Target, a DUF721 domain-containing protein from Bacteroidota: MASRGNEQHMKEAIENLLQSYSLKGKVNEKRLVAAWQDLMGKKIAKHTRKIYISHNKLFLTIDSAPLKQELSFARDKIVELVNERLGEEVVEEVVIQ

Starting antibody Fv: VH: QVQLVQSGAEVKKPGSSVKVSCKASGGTSITSNFSWVRQAPGQGLEWMGWINISDGVTNYAQKFQGRVIITADESSNTAYMELNSLKSEDTAVYYCAKKVIPRDFWDPGGWKEGIDIWGQGTMVTVSS VL: DIVLTQTPLSLPVSLGDQASISCRSSQSVVNSRGINQLHWYLQKPGQSPKLLIYKASNRVSGVPDRFSGSGSGTDFTLKISRVEAEDLGVYFCSQDLNPPVWTFGAGTKLELK

Co-folded model of the target and the binder:
Amino acid sequence: MASRGNEQHMKEAIENLLQSYSLKGKVNEKRLVAAWQDLMGKKIAKHTRKIYISHNKLFLTIDSAPLKQELSFARDKIVELVNERLGEEVVEEVVIQ
Amino acid sequence: QVQLVQSGAEVKKPGSSVKVSCKASGGTSITSNFSWVRQAPGQGLEWMGWINISDGVTNYAQKFQGRVIITADESSNTAYMELNSLKSEDTAVYYCAKKVIPRDFWDPGGWKEGIDIWGQGTMVTVSS
Amino acid sequence: DIVLTQTPLSLPVSLGDQASISCRSSQSVVNSRGINQLHWYLQKPGQSPKLLIYKASNRVSGVPDRFSGSGSGTDFTLKISRVEAEDLGVYFCSQDLNPPVWTFGAGTKLELK
């Protein structure tokens, strides 16, 4: 019986899937960063210190307290706008730091 | 206000190709995506594919994989759909569509929902 | 592979009637944030489709309040409280749970008796 051979094939398939998912995540993050100013406008882009995506969450570091407050009320809109721009459901939640 | 204007009707022979254009004009939008949808006479709507014109990323419906090529010219805000190896069942009206969110989305005046706009359609007739 | 099934496929009415159109999806169209990704379009003869209702129940600006959408998950309904001549045409439901993939129902033709 080739039980060990079947385990090896399944492990390889899982690893290829995980690697593909990781690369896709980095591509989508890069696409979002490149589009950020066009998407959110100059004012928001100027005050955005860091943008990254982790575990379907979009993390934004904003260096303006008034702007943090405005964006906090718009989290659901930001999710929709980002996913629309990327063309797929990448982000489920926005975390404003 | 954004409008989508498509190229004119075409009559094609089986085995040939057609390339339909869709130009977005009038106003500005922060969305970059165009979808292509077709409708055979008396039939429903069928999504063919999509392109993000700012980064060139595409996605095609499985039915059209290998026959459809969607491209764009970002400088002219124009998307193109080319369908190859035409058959009589490809006779249809071909639409482009996009979601429009005004560029001033974050400015005073509040938050606006995006709306879909559709081109006027391009009739493609495939006949011998 | 999400399939949308509309009923009825043809709906003959008299002007002033209430009309009710059903759309059933083969799987839930609720995204991870609890939002129904189900939309309604009207296509009048010779025209491109126009969005009427988005995310199950939200009317597009300018759409009369005689149009209402309801439902969640897999079962959705579009109602027209008093049909007017301008409402005649084909109604489509659509879903985009997994963008950019779009699927459409087969359509419901609203027509005069």

Binder residues are marked HC (heavy chain) or LC (light chain) and numbered sequentially along each chain; unmarked residues are the target's. The site is largely helical, with a hydrophobic patch around Leu39, Met40, Ile78 and Leu81, charged residues including Arg31, Asp38, Glu80 and Glu84, and an acidic loop beginning at Gly87.

All structures and changes in binding here are computed, not measured. Each step edits the baseline, the best design so far.

## Step 1: HC 99 and 103, LC 100

HC Lys99 rests against Glu84, HC Arg103 forms a salt bridge with Asp38, and LC Pro100 grazes Gly87. What does asparagine in place of both HC residues, with threonine in place of LC Pro100, do to binding?

Prediction: It impairs it greatly. No reliable pose emerges. Removing positive charges beside an acidic surface is a plausible cause.

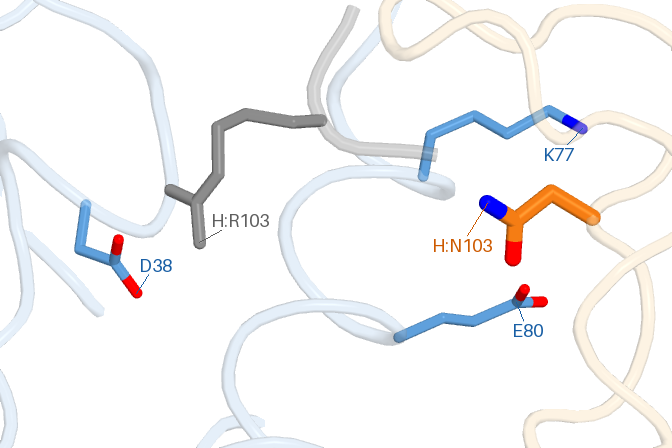
Asparagine in place of HC Arg103, overlaid on the earlier pose with Asp38, Lys77 and Glu80 (old side chain gray, new orange, target residues blue). The close-ups each come from a single predicted structure, whose polar contacts are dashed; the text counts only contacts that most of the models share.

## Step 2: HC 33 and 57

HC Asn33 hydrogen-bonds to the Glu84 backbone, and HC Val57 lies against Arg31. Alanine in place of HC Asn33 and aspartate in place of HC Val57 would impair recognition. True?

Prediction: True, severely. The complex cannot be modelled with confidence. Alanine cannot make the side-chain hydrogen bond, though either edit could be responsible.

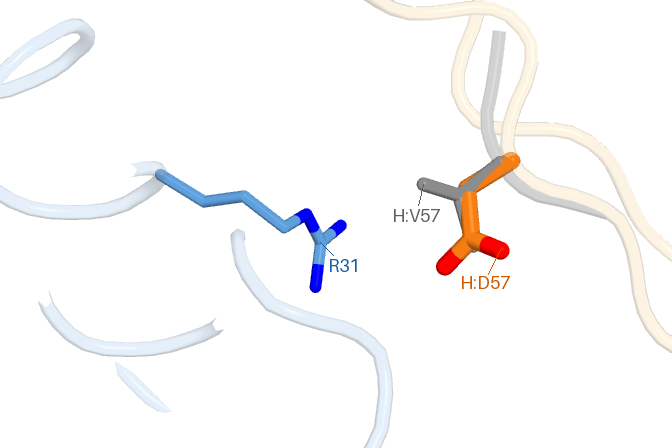
Aspartate in place of HC Val57, overlaid on the earlier pose with Arg31.

## Step 3: HC 33

Is histidine in place of HC Asn33, the partner of the Glu84 backbone, bad news for binding?

Prediction: Yes, very bad news. This edit alone leaves the pose uncertain. Histidine can hydrogen-bond, but its ring probably cannot reproduce asparagine's geometry.

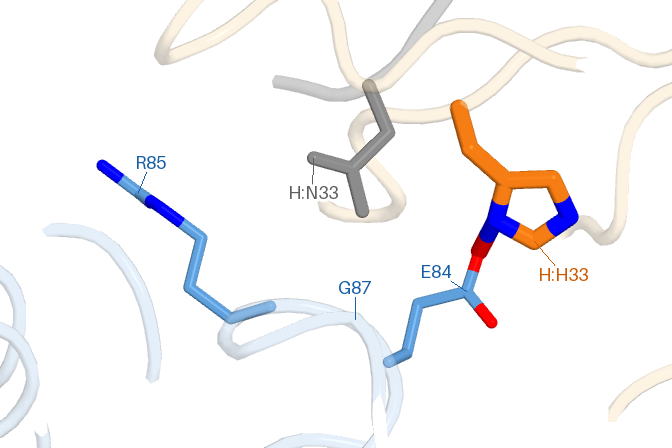
Histidine in place of HC Asn33, with Glu84, Arg85 and Gly87.

## Step 4: HC 33

Does tyrosine in place of HC Asn33, at the same backbone contact, compromise binding?

Prediction: Yes, heavily. Again there is no dependable pose, suggesting that a long aromatic side chain cannot stand in for the short amide.

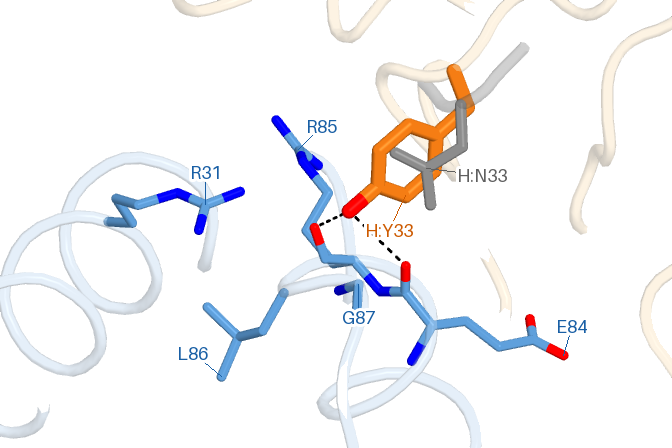
Tyrosine in place of HC Asn33, with Arg31 and Glu84 through Gly87.

## Step 5: HC 33 and 52, LC 32

HC Asn33 and HC Asn52 bond to the backbone of Glu84 and Arg85, while LC Ser32 touches Glu92. What should we expect from serine in place of HC Asn33, isoleucine in place of HC Asn52 and alanine in place of LC Ser32?

Prediction: Binding is likely much impaired, with no credible pose. Disturbing neighboring backbone bonds may unseat the binder.

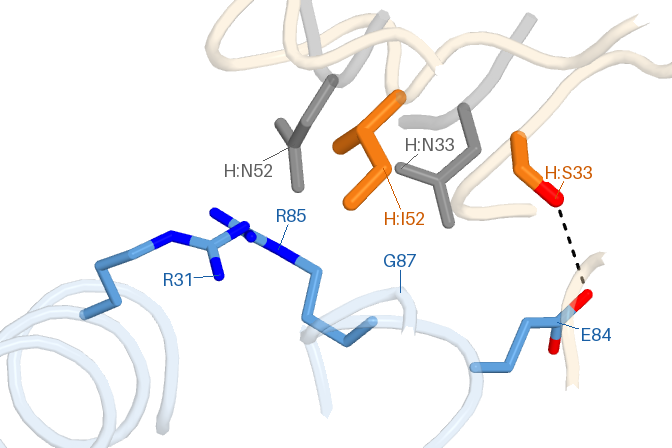
Serine in place of HC Asn33 and isoleucine in place of HC Asn52, with Arg31, Glu84, Arg85 and Gly87.

## Step 6: HC 55, 99 and 106

HC Asp55 pairs with Arg31, and HC Lys99 touches Glu84. HC Trp106 bonds to the Leu39 backbone and nestles against Met40, Ile44, Ile78 and Leu81. Do threonine, phenylalanine and asparagine, respectively, in their places make a weaker binder?

Prediction: Yes, far weaker. No convincing pose is found. A salt bridge and a large hydrophobic anchor are removed together, and either may matter.

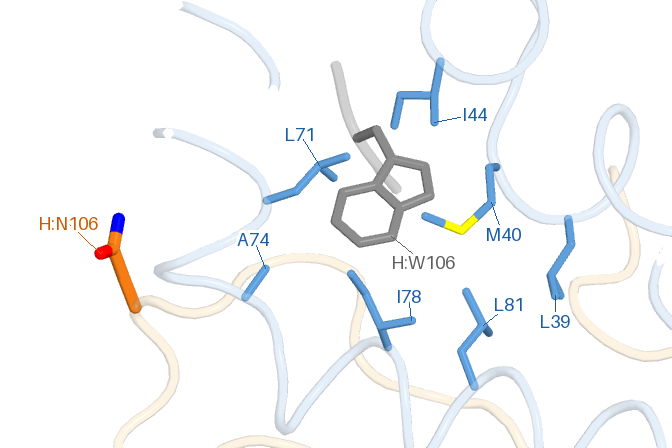
Asparagine in place of HC Trp106, overlaid on the earlier pose with Leu39, Met40, Ile44, Ile78 and Leu81.

## Step 7: HC 30, 99 and 106

HC Ile30 covers Leu39 and Leu81, HC Lys99 meets Glu84, and HC Trp106 fills the hydrophobic patch. How does binding fare with serine, arginine and glutamate, respectively, in their places?

Prediction: It is impaired. The pose shifts, with HC Ser30 only brushing Asp38, and HC Glu106 skimming Lys43 and Glu70. HC Arg99 pairs with Glu80, but HC Arg103 loses its bridge to Asp38. Polar replacements probably suit the hydrophobic patch poorly.

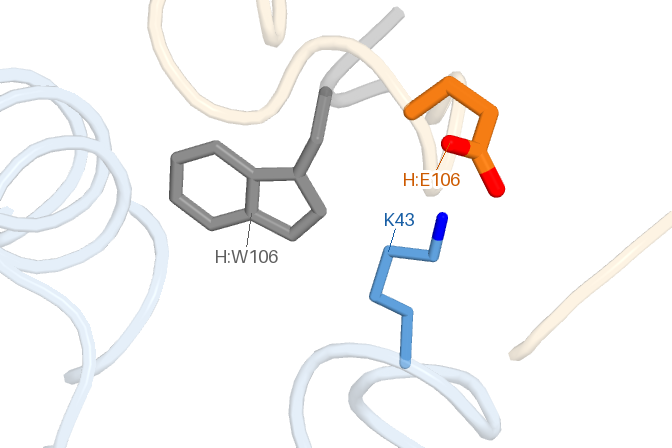
Glutamate in place of HC Trp106, with Lys43 and the old binder overlaid on the new pose.

## Step 8: HC 114, LC 100

HC Gly114 has no stable contact, and LC Pro100 grazes Gly87. Serine in place of each would impair recognition. True?

Prediction: Not true; recognition improves, and this becomes the baseline. LC Ser100 hydrogen-bonds to the Gly87 backbone, while HC Ser114 lightly touches Lys77, Glu80 and Glu84. The pose shifts: HC Lys99 bridges to Glu84 and LC Pro99 gains Asn83 and Gly87, though HC Ser32 releases Arg85. Serine offers hydrogen-bond donors that proline lacks, which may help, but neither edit is tested alone.

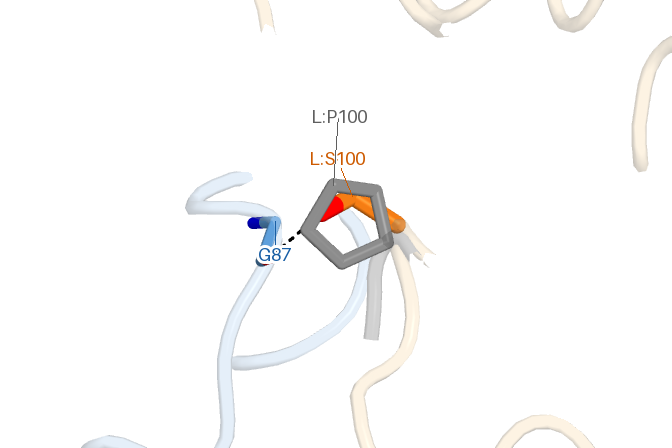
Serine in place of LC Pro100, with Gly87 and the old binder overlaid on the new pose.

## Step 9: LC 99

LC Pro99 sits against Asn83, Glu84, Gly87 and Glu88. Is aspartate in its place bad news for binding?

Prediction: Yes, very bad news. LC Asp99 keeps Gly87 and Glu88 but lies near the like-charged Glu89, and LC Ser100 loses Gly87. Proline's shape probably supports this loop, with repulsion adding to the cost.

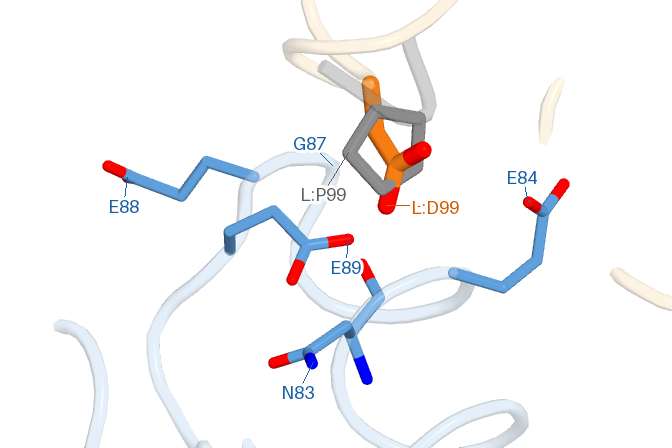
Aspartate in place of LC Pro99, with Asn83, Glu84, Gly87, Glu88 and Glu89.

## Step 10: HC 52 and 108, LC 97

HC Asn52 bonds to the Arg85 backbone, HC Pro108 has no lasting contact, and LC Leu97 brushes Glu89. Do histidine, arginine and isoleucine, respectively, in their places compromise binding?

Prediction: Yes, substantially. HC His52 still bonds to Arg85, but no longer to its backbone. The other edited positions keep much the same contacts, and LC Ser32 gains a bond to Glu89. The lost backbone bond is a suspect, as is altered loop shape without the proline.

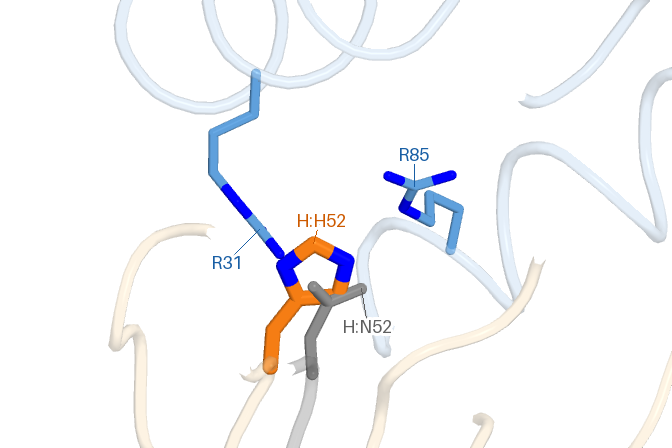
Histidine in place of HC Asn52, with Arg31 and Arg85.

## Step 11: HC 57, 99 and 115

HC Val57 touches Arg31, HC Lys99 pairs with Glu84, and HC Ile115 makes no regular contact. What should we expect from phenylalanine, arginine and threonine, respectively, in their places?

Prediction: Binding is likely improved, and all three edits carry forward. HC Phe57 reaches Val27 as well as Arg31, HC Arg99 retains the salt bridge, and HC Thr115 stays off the target. HC Trp111 loses Ala74. The ring's broader packing may help, though the credit cannot be divided.

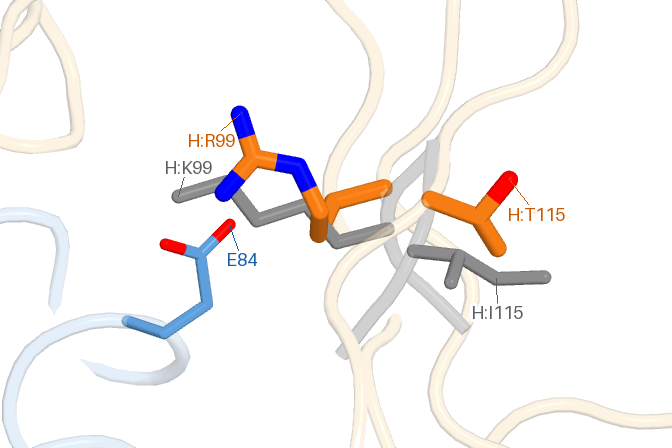
Arginine in place of HC Lys99 and threonine in place of HC Ile115, with Glu84.

## Step 12: HC 30, 55 and 106

HC Ile30 contacts Leu39, Leu81 and Arg85, HC Asp55 pairs with Arg31, and HC Trp106 occupies the hydrophobic patch. Do glutamate, glycine and leucine, respectively, in their places make a weaker binder?

Prediction: Yes, much weaker. HC Glu30 and HC Gly55 hold no stable contacts. HC Leu106 lies against Lys43, Ile44, Leu67 and Glu70, away from Met40, Ile78 and Leu81. Hydrophobicity alone may not replace tryptophan's broad ring, although the other losses could also explain the result.

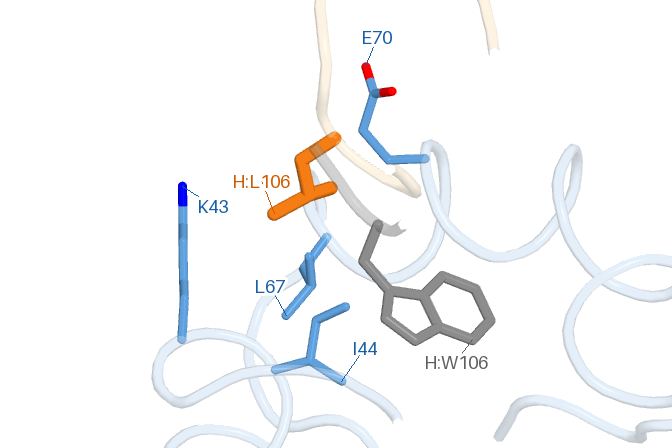
Leucine in place of HC Trp106, with Lys43, Ile44, Leu67, Glu70 and the old binder overlaid on the new pose.

## Step 13: HC 107

HC Asp107 has no persistent target contact. What does asparagine in its place do to binding?

Prediction: Essentially nothing, so the baseline stands. HC Asn107 also stays clear, and HC Asn33 gains a bond to Glu84. Charge here seems to matter little.

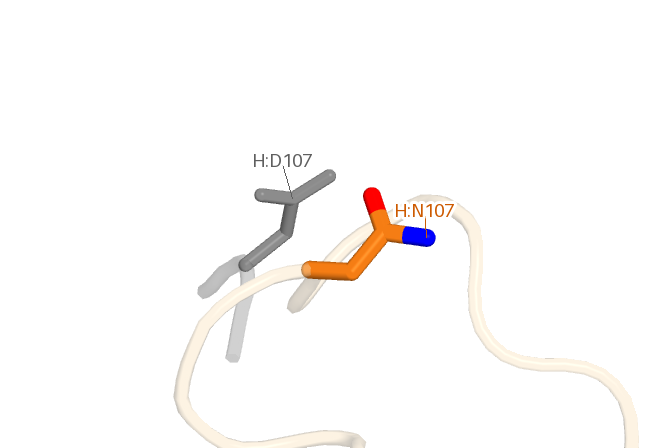
Asparagine in place of HC Asp107, with no target residue close enough to draw.

## Step 14: LC 96

LC Asp96 lies close to Glu84. Arginine in its place would impair recognition. True?

Prediction: Not true; recognition improves, giving a new baseline. LC Arg96 forms no stable contact, so the gain probably comes from relieving repulsion and better complementing the acidic surface.

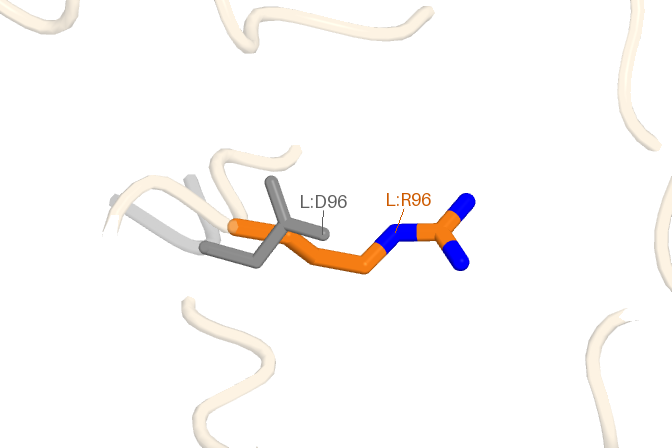
Arginine in place of LC Asp96, with no target residue close enough to draw.

## Step 15: HC 54 and 99, LC 99

HC Ser54 bonds to Arg85, HC Arg99 bridges Glu80 and Glu84, and LC Pro99 lies against Asn83, Gly87 and Glu88. Are glycine, isoleucine and asparagine, respectively, in their places bad news for binding?

Prediction: Yes, seriously so. HC Gly54 loses Arg85, HC Ile99 touches Glu84 without salt bridges, and LC Asn99 merely skims Glu88. LC Ser100 loses Gly87, as in step 9, again suggesting that proline positions its neighbor.

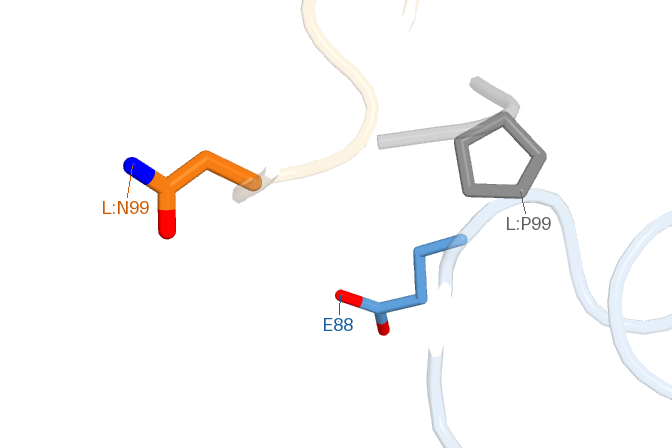
Asparagine in place of LC Pro99, with Glu88 and the old binder overlaid on the new pose.

## Step 16: HC 52, LC 100

HC Asn52 and LC Ser100 bond to the backbone of Arg85 and Gly87, respectively. Do leucine in place of HC Asn52 and threonine in place of LC Ser100 compromise binding?

Prediction: Yes, sharply. Both still touch their partners, but without hydrogen bonds. The pose shifts, separating HC Ile30 from Leu39 and HC Phe57 from Val27. Packing apparently cannot replace those bonds.

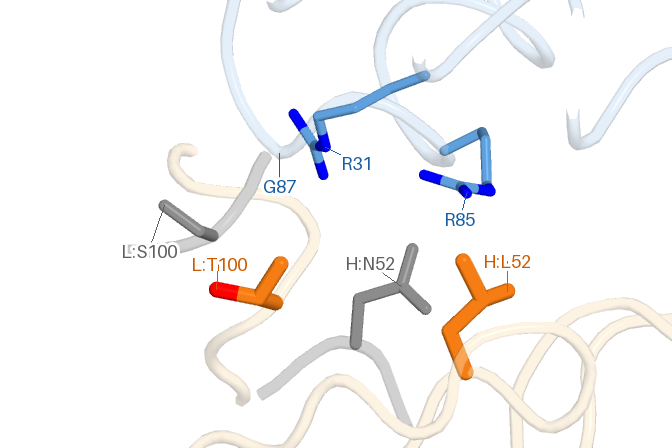
Leucine in place of HC Asn52 and threonine in place of LC Ser100, with Arg31, Arg85 and Gly87.

## What the target wants

The best design comes from step 14, with a confidently modelled interface and far better predicted binding than the start. It carries HC Phe57, HC Arg99, HC Ser114, HC Thr115, LC Arg96 and LC Ser100.

Final sequence: VH: QVQLVQSGAEVKKPGSSVKVSCKASGGTSITSNFSWVRQAPGQGLEWMGWINISDGFTNYAQKFQGRVIITADESSNTAYMELNSLKSEDTAVYYCAKRVIPRDFWDPGGWKESTDIWGQGTMVTVSS VL: DIVLTQTPLSLPVSLGDQASISCRSSQSVVNSRGINQLHWYLQKPGQSPKLLIYKASNRVSGVPDRFSGSGSGTDFTLKISRVEAEDLGVYFCSQRLNPSVWTFGAGTKLELK

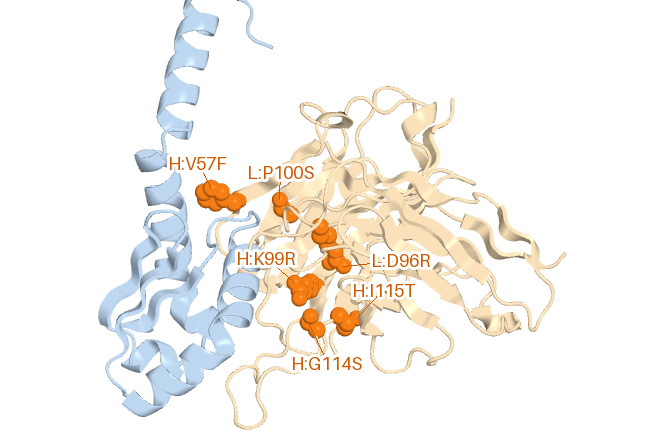
The final complex, with the target pale blue, the binder pale orange and changed side chains as orange spheres.

The predictions favor compact hydrogen-bonding side chains along the target backbone: HC Asn33 at Glu84, HC Asn52 at Arg85 and LC Ser100 at Gly87, with LC Pro99 alongside. They favor hydrophobic packing from HC Ile30 on Leu39 and Leu81, HC Trp106 on Met40, Ala74 and Ile78, and HC Phe57 on Val27 and Arg31. Charges should be complementary: HC Arg99 for Glu80 and Glu84, HC Arg103 for Asp38, and HC Asp55 for Arg31.

Single edits argue most directly against rings at HC 33 and aspartate at LC 96 or LC 99. Combined edits also caution against replacing HC Asn52 or putting smaller or polar side chains on the hydrophobic patch.